A phenylalanine on a helix, bordered by strands and loops, is the landmark of this site on a bacterial dinitrogenase iron-molybdenum cofactor biosynthesis domain-containing protein. The binder is a nanobody, numbered sequentially along its chain. All structures and outcomes here come from prediction, and none from experiment.

Target: MNPLIAVTSQNRKTVTSHAGLCRKFWLYPIENGMPGERRLVELAKDESFRATPGGLPAALTGITAFISQGMGQGMLMRLQRMGVQGWITAEADPDAAVQAFLRGEASAQPEEHGPEQDHDHEDEDED

Starting binder: QVQLQESGGGLVQAGGSLRLSCAASRSISKLGILNWYRQPPGMQRELVATIINGVVREYADSVKGRFTISRDRARNTVYLQMNSLKPEDTGVYYCNAYQFSPVRNSADEYWGQGTQVTVSS

Computed backbone of the complex, before any changes:
């Protein structure tokens, strides 16, 4: 029973600022209270959060926590329904984000009108 | 440096419930990973439940759906709510914690002394 933590990292170097568009993730197994050897996973071209409404992309099967620098309330609720804890980090380095999570640091606030919604545009942001 | 003390064990009939408590001598917010283990008679200690950062909860398959781990920051206490108890849940239950130390790049491990749970048929 080892927890598995995903961290969004589209560029493989830093934590991604918007979880819903990310296709690359570091997976960290937690062994004896410590982060173990991380592994990069990548979603297939047609496998994204937008392409899997109400679900979790198959490459992320088995995660128990999902860390990003930003995600909206809708993403947090989706993760919760799947038994996955979303957590928003201020850290830019993926290793540091996992360490902060393991130290008991609080999550940052979710985005209210996140860019993950829509249709990309424009009009609705004026509200 | 951190002391953990379990309580709430006892004798209960199959189908019954117990709530175990684990009081910590320091703030449990800094104990990023908190666990319950049990040691059945004549067997090795086994992990039962984990809570990470107060929010991630994991359970052994044998207790999933029946046991719930939680914490109360105000009381510095971790709980294990055990419902629908079975004779095979009999054992000594231990509270365990890891405190990650970035400076030493290690995790300090702490154990309580245990509390007996006996489930009669």
């Amino acid at each position: 029973m080892n927890p598995l933590i995903a961290v969004t990292s589209q560029n493989r170097k830093t934590v991604t600022s918007h979880a819903g568009l990310c296709r690359k993730f570091w997976l960290y197994p937690i062994e004896n209270g410590m982060p173990g050897e991380r592994r990069l996973v990548e979603l297939a071209k047609d496998e994204s959060f937008r392409a899997t409404p109400g679900g979790l992309p198959a490459a992320l099967t088995g995660i128990t926590a999902f860390i990003s620098q930003g995600m909206g309330q809708g993403m947090l609720m989706r993760l919760q329904r799947m038994g996955v804890q979303g957590w928003i980090t201020a850290e830019a380095d993926p290793d540091a984000a996992v360490q902060a999570f393991l130290r008991g640091e609080a999550s940052a606030q979710p985005e209210e009108h996140g860019p993950e919604q829509d249709h990309d545009h424009e009009d609705e942001d004026e509200d | 440096q951190v002391q953990l003390q379990e309580s709430g064990g006892g004798l209960v009939q199959a189908g019954g419930s117990l709530r175990l408590s684990c009081a910590a001598s320091r703030s449990i917010s800094k104990l990023g990973i908190l666990n319950w283990y049990r040691q059945p008679p004549g067997m090795q200690r086994e992990l039962v439940a984990t809570i990470i950062n107060g929010v991630v909860r994991e359970y052994a398959d044998s207790v999933k759906g029946r046991f719930t781990i939680s914490r109360d920051r105000a009381r510095n206490t971790v709980y294990l709510q055990m419902n629908s108890l079975k004779p095979e849940d009999t054992g000594v239950y231990y509270c365990n914690a890891y405190q990650f130390s970035p400076v030493r790049n290690s995790a300090d491990e702490y154990w309580g002394q245990g509390t007996q749970v006996t489930v009669s048929s």

Each design makes substitutions in the parent, the best binder so far.

Problem: In CDR2, the binder's Thr50 grazes the target's Met1, while Asn53 hydrogen-bonds to the backbone of the target's Phe101 and Glu105 and lies against Phe101 and Gly104. Does valine in place of Thr50, with lysine in place of Asn53, enhance binding?

Solution: No, predicted binding falls sharply, and no reliable pose emerges. Lysine may be unable to reproduce the short amide's hydrogen bonds, though valine could also contribute.

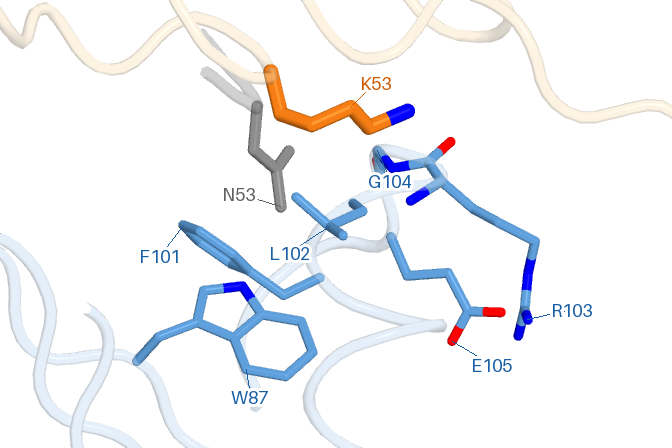
Lysine in place of Asn53, laid onto the parent's pose near the target's Phe101 and Glu105, with the old side chain gray, the new orange and target residues blue. In every panel, a dashed line is a polar contact in that particular model; some don't hold up in repeat predictions, and the text doesn't count them.

Problem: CDR1's Gly32 brushes the target's Leu102. Would asparagine in place of Gly32, with glycine in place of Asn53, bind less well than the parent?

Solution: Yes, far less well in the prediction, with no trustworthy placement. Glycine removes the hydrogen-bonding side chain, but either substitution could be responsible.

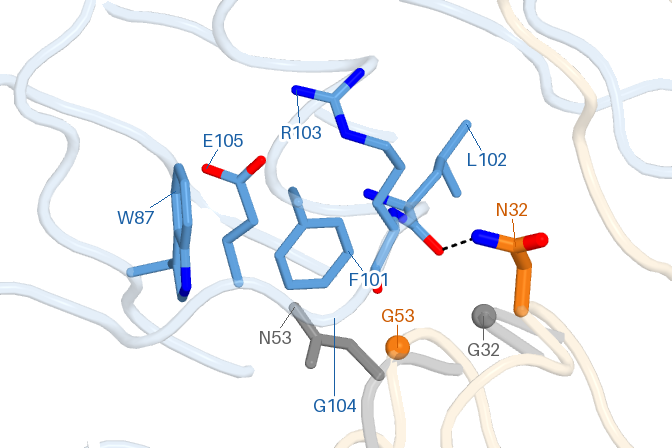
Glycine in place of Asn53 and asparagine in place of Gly32, near the target's Phe101, Leu102 and Glu105.

Problem: With only glycine in place of Asn53, the binder's link to the target's backbone, how does binding compare with the parent's?

Solution: It is predicted to be far worse, again without a dependable pose. This substitution suffices alone, suggesting that asparagine anchors CDR2.

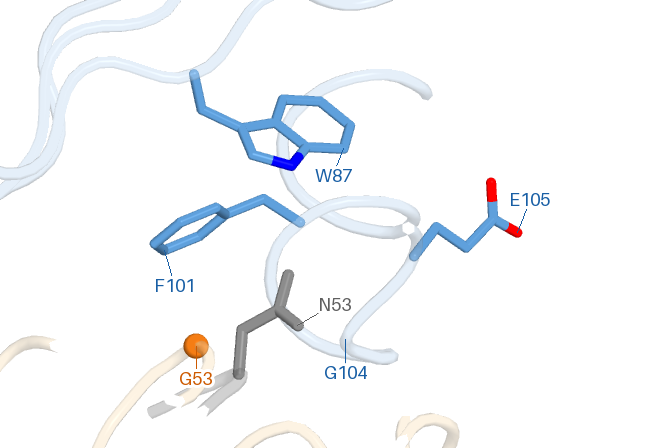
Glycine in place of Asn53, near the target's Trp87, Phe101, Gly104 and Glu105.

Problem: CDR1's Ile33 rests on the target's Gly33 and Leu102. Which binds more strongly, the parent or a design with threonine in place of Ile33?

Solution: Neither; they look equivalent in the model, and the parent stays. Threonine only skims those residues, and the binder's Ala107 leaves the target's Gly33, so these contacts apparently contribute little.

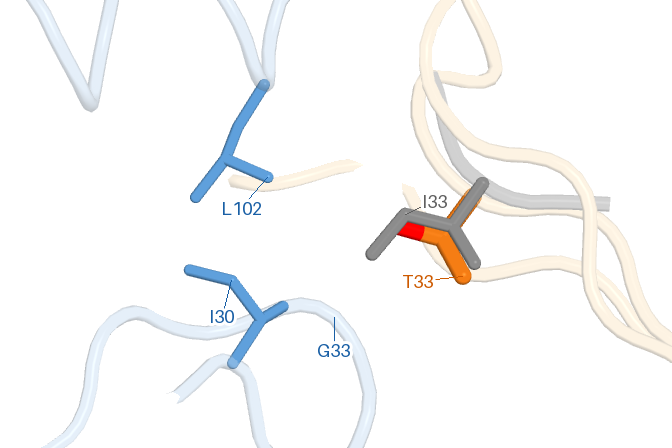
Threonine in place of Ile33, near the target's Ile30, Gly33 and Leu102.

Problem: CDR3's Phe100 contacts the target's Met34 and Gln99. Does tyrosine in place of Phe100, with methionine in place of the binder's Ile33, enhance binding?

Solution: Yes, predicted binding improves, and this design becomes the parent. Tyrosine keeps the ring's contacts and adds the target's Pro35 and Leu102. Methionine keeps the target's Gly33 and trades Leu102 for Pro3, while the binder's Ala107 loses Gly33. Broader packing may explain the gain, but neither substitution can be credited separately.

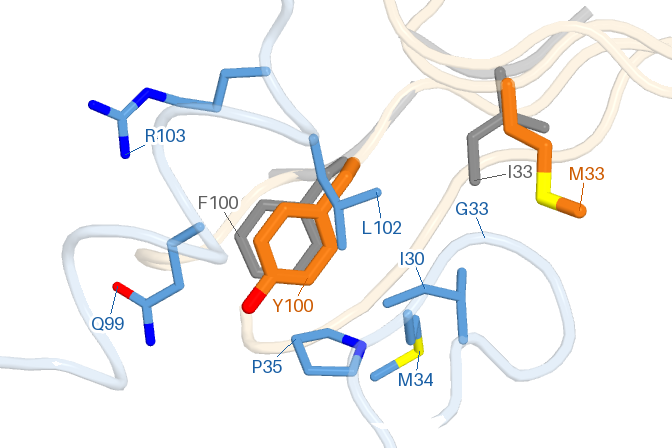
Tyrosine in place of Phe100 and methionine in place of Ile33, near the target's Gly33, Met34, Pro35, Gln99 and Leu102.

Problem: CDR2's Glu58 now touches the target's Thr64. Would valine in place of Glu58 bind less well than the parent?

Solution: No, it is expected to bind better, and valine is carried forward. It nestles against the target's Met1, Pro3 and Thr64, a largely nonpolar patch that probably suits it better than a charged carboxylate.

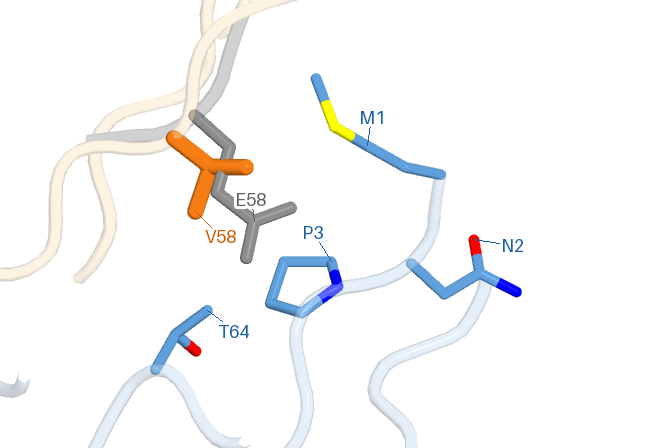
Valine in place of Glu58, near the target's Met1, Pro3 and Thr64.

Problem: CDR2's Val55 sits against the target's Gln85, Trp87 and Phe101. With glycine in place of Val55, how does binding compare with the parent's?

Solution: Computed binding is much worse, and the model cannot place the binder with confidence. Glycine likely leaves the aromatic rings uncovered and may loosen the loop.

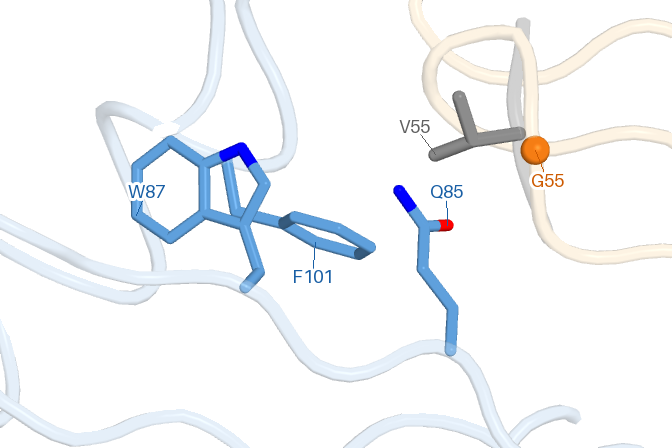
Glycine in place of Val55, near the target's Gln85, Trp87 and Phe101.

Problem: CDR2's Val56 contacts the target's Gln85 and Phe101, and CDR3's Asn105 grazes its Met34. Which binds more strongly, the parent or a design with isoleucine in place of Val56 and leucine in place of Asn105?

Solution: The parent, by a wide predicted margin. Isoleucine adds the target's Ala65, and leucine meets its Met34, Pro35 and Gln99. Yet the binder's Val55 loses the target's Phe101, and Tyr100 moves from Met34 to Gly33, bonding to its backbone. The binder's Tyr98 shifts its hydrogen bond to the backbone of the target's Asn32. Added bulk, at either position, may displace better packing.

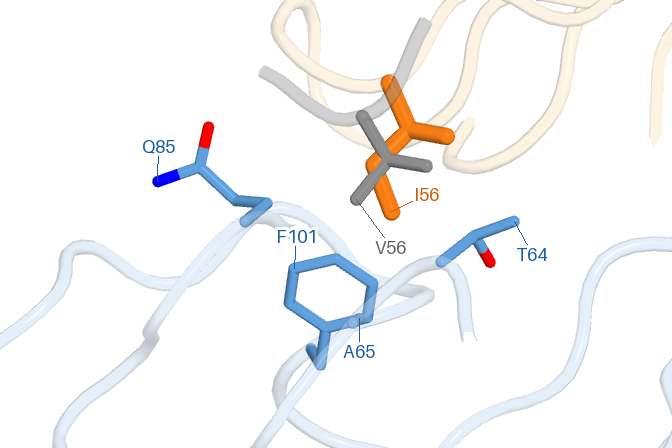
Isoleucine in place of Val56, near the target's Ala65, Gln85 and Phe101.

Problem: CDR3's Tyr98 hydrogen-bonds to the target's Asn32 and lies over Asn32 and Gly33, while Tyr100 spans the target's Met34, Pro35, Gln99 and Leu102. Does arginine in place of Tyr98, with threonine in place of Tyr100, enhance binding?

Solution: No, modelled binding drops steeply, leaving no credible pose. Losing the broad rings probably strips away packing, though their separate shares are unknown.

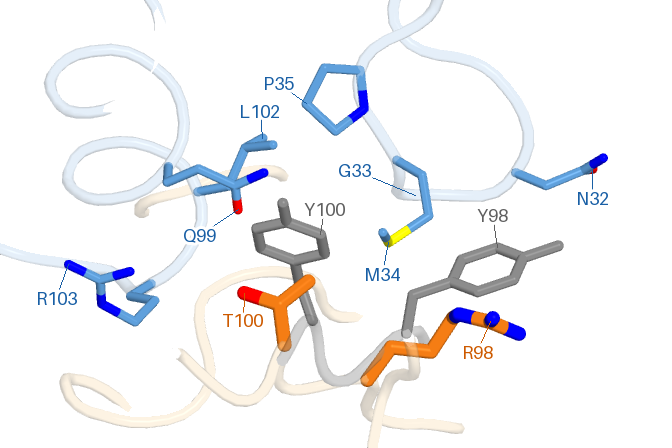
Arginine in place of Tyr98 and threonine in place of Tyr100, near the target's Asn32, Met34 and Gln99.

Problem: CDR3's Ala107 leans on the target's Met34. Would glycine in place of Ala107 bind less well than the parent?

Solution: Yes, it is predicted to bind much less well. Glycine hardly reaches Met34, and the binder's Pro102 loses the target's Gln99. That is a large effect for a methyl group, so added loop flexibility may contribute.

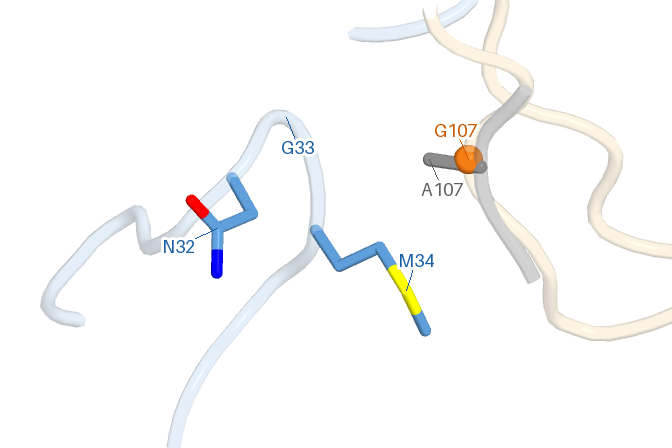
Glycine in place of Ala107, near the target's Asn32, Gly33 and Met34.

Problem: The binder's Asn53 retains its backbone bonds and touches the target's Trp87, Phe101 and Gly104, while Tyr59 brushes the target's Met1. With serine in place of Asn53 and arginine in place of Tyr59, how does binding compare with the parent's?

Solution: It is computed to be far worse. Serine holds on to Phe101 alone, keeping that backbone bond, and arginine finds no lasting contact. Serine may be too short to reach Glu105, though arginine could share the blame.

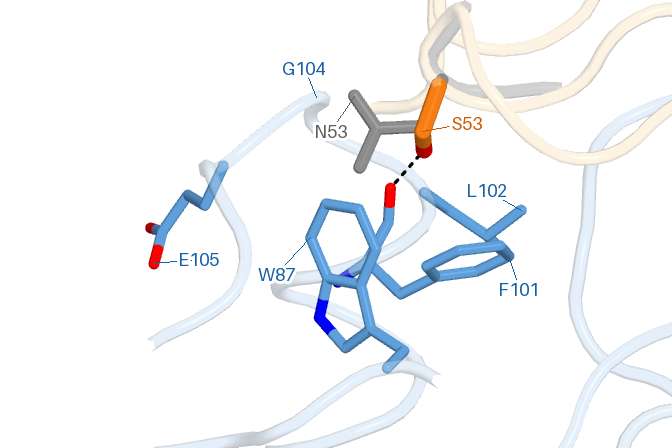
Serine in place of Asn53, near the target's Trp87, Phe101, Gly104 and Glu105.

Problem: CDR3's Ser106 skims the target's Met34. Which binds more strongly, the parent or a design with arginine in place of Ser106?

Solution: Neither stands out in the prediction, so serine stays. Arginine's contact is equally faint, suggesting that this side chain faces mostly solvent.

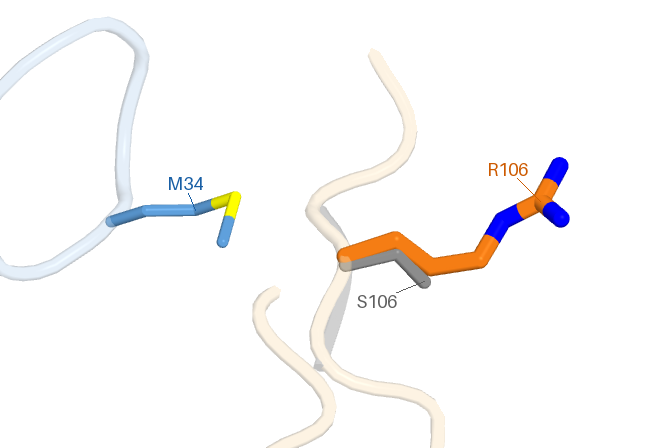
Arginine in place of Ser106, near the target's Met34.

Problem: The binder's Met33 touches the target's Pro3 and Gly33, and Val55 covers the target's Gln85, Trp87 and Phe101. Does tyrosine in place of both Met33 and Val55 enhance binding?

Solution: No, predicted binding is greatly reduced, with no convincing pose. One or both rings may be too bulky to fit.

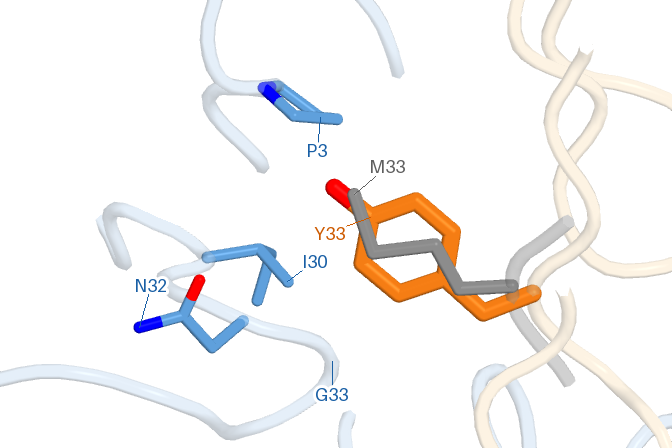
Tyrosine in place of Met33, near the target's Pro3, Ile30, Asn32 and Gly33.

Problem: CDR3's Pro102 rests on the target's Gln99 and Arg103. Would serine in place of Pro102 bind less well than the parent?

Solution: No, about as well by prediction, and proline stays. Serine still touches Gln99 and hydrogen-bonds to Arg103, perhaps offsetting the lost packing.

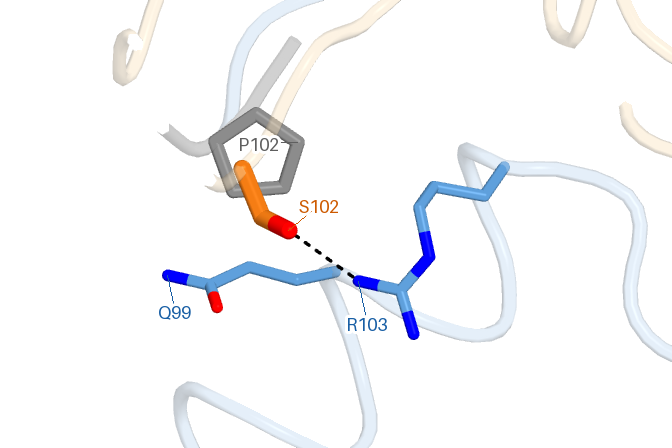
Serine in place of Pro102, near the target's Gln99 and Arg103.

Problem: The binder's Val58 contacts the target's Met1, Pro3 and Thr64. With serine in place of Val58, how does binding compare with the parent's?

Solution: It is expected to be worse. Serine merely grazes Pro3, suggesting that valine's advantage lies in nonpolar packing and goes beyond removing glutamate's charge.

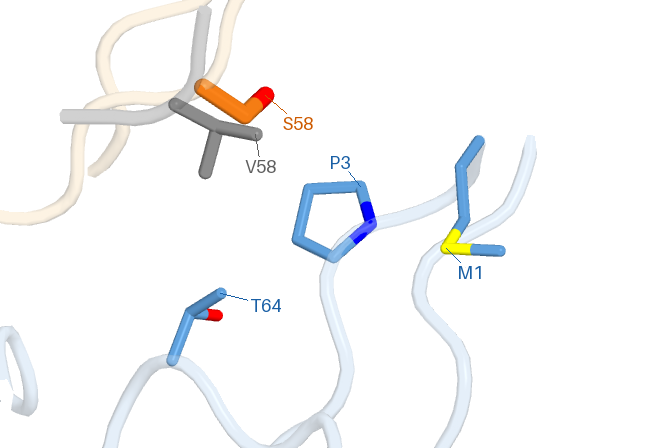
Serine in place of Val58, near the target's Met1, Pro3 and Thr64.

The best design carries methionine in place of Ile33, valine in place of Glu58 and tyrosine in place of Phe100. It is predicted to bind far better than the starting binder, with moderate confidence in the modelled interface.

Final binder: QVQLQESGGGLVQAGGSLRLSCAASRSISKLGMLNWYRQPPGMQRELVATIINGVVRVYADSVKGRFTISRDRARNTVYLQMNSLKPEDTGVYYCNAYQYSPVRNSADEYWGQGTQVTVSS

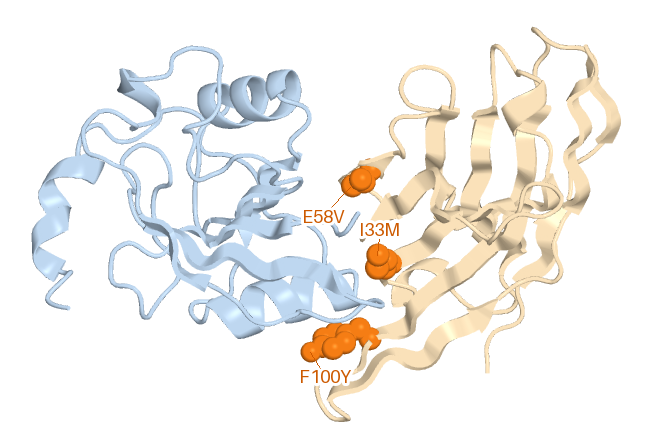
The final complex, with the target pale blue, the binder pale orange and side chains that differ from the start as orange spheres.

The predictions favor a CDR2 that surrounds the target's Phe101. Binder Asn53 supplies an amide for the backbone of Phe101 and Glu105, while Ile52, Val55 and Val56 provide branched nonpolar packing. Binder position 58 prefers valine to glutamate or serine against the target's Met1, Pro3 and Thr64.

In CDR3, they favor keeping Tyr98 and Tyr100 over the target's loop from Asn32 to Pro35, and Ala107 against its Met34. Binder Met33 accompanies Tyr100 in the improvement, while positions 102 and 106 tolerate the polar replacements tried. The predictions argue against glycine at binder positions 53, 55 and 107, and against paired increases in bulk at 33 and 55 or at 56 and 105, even where these bring new contacts.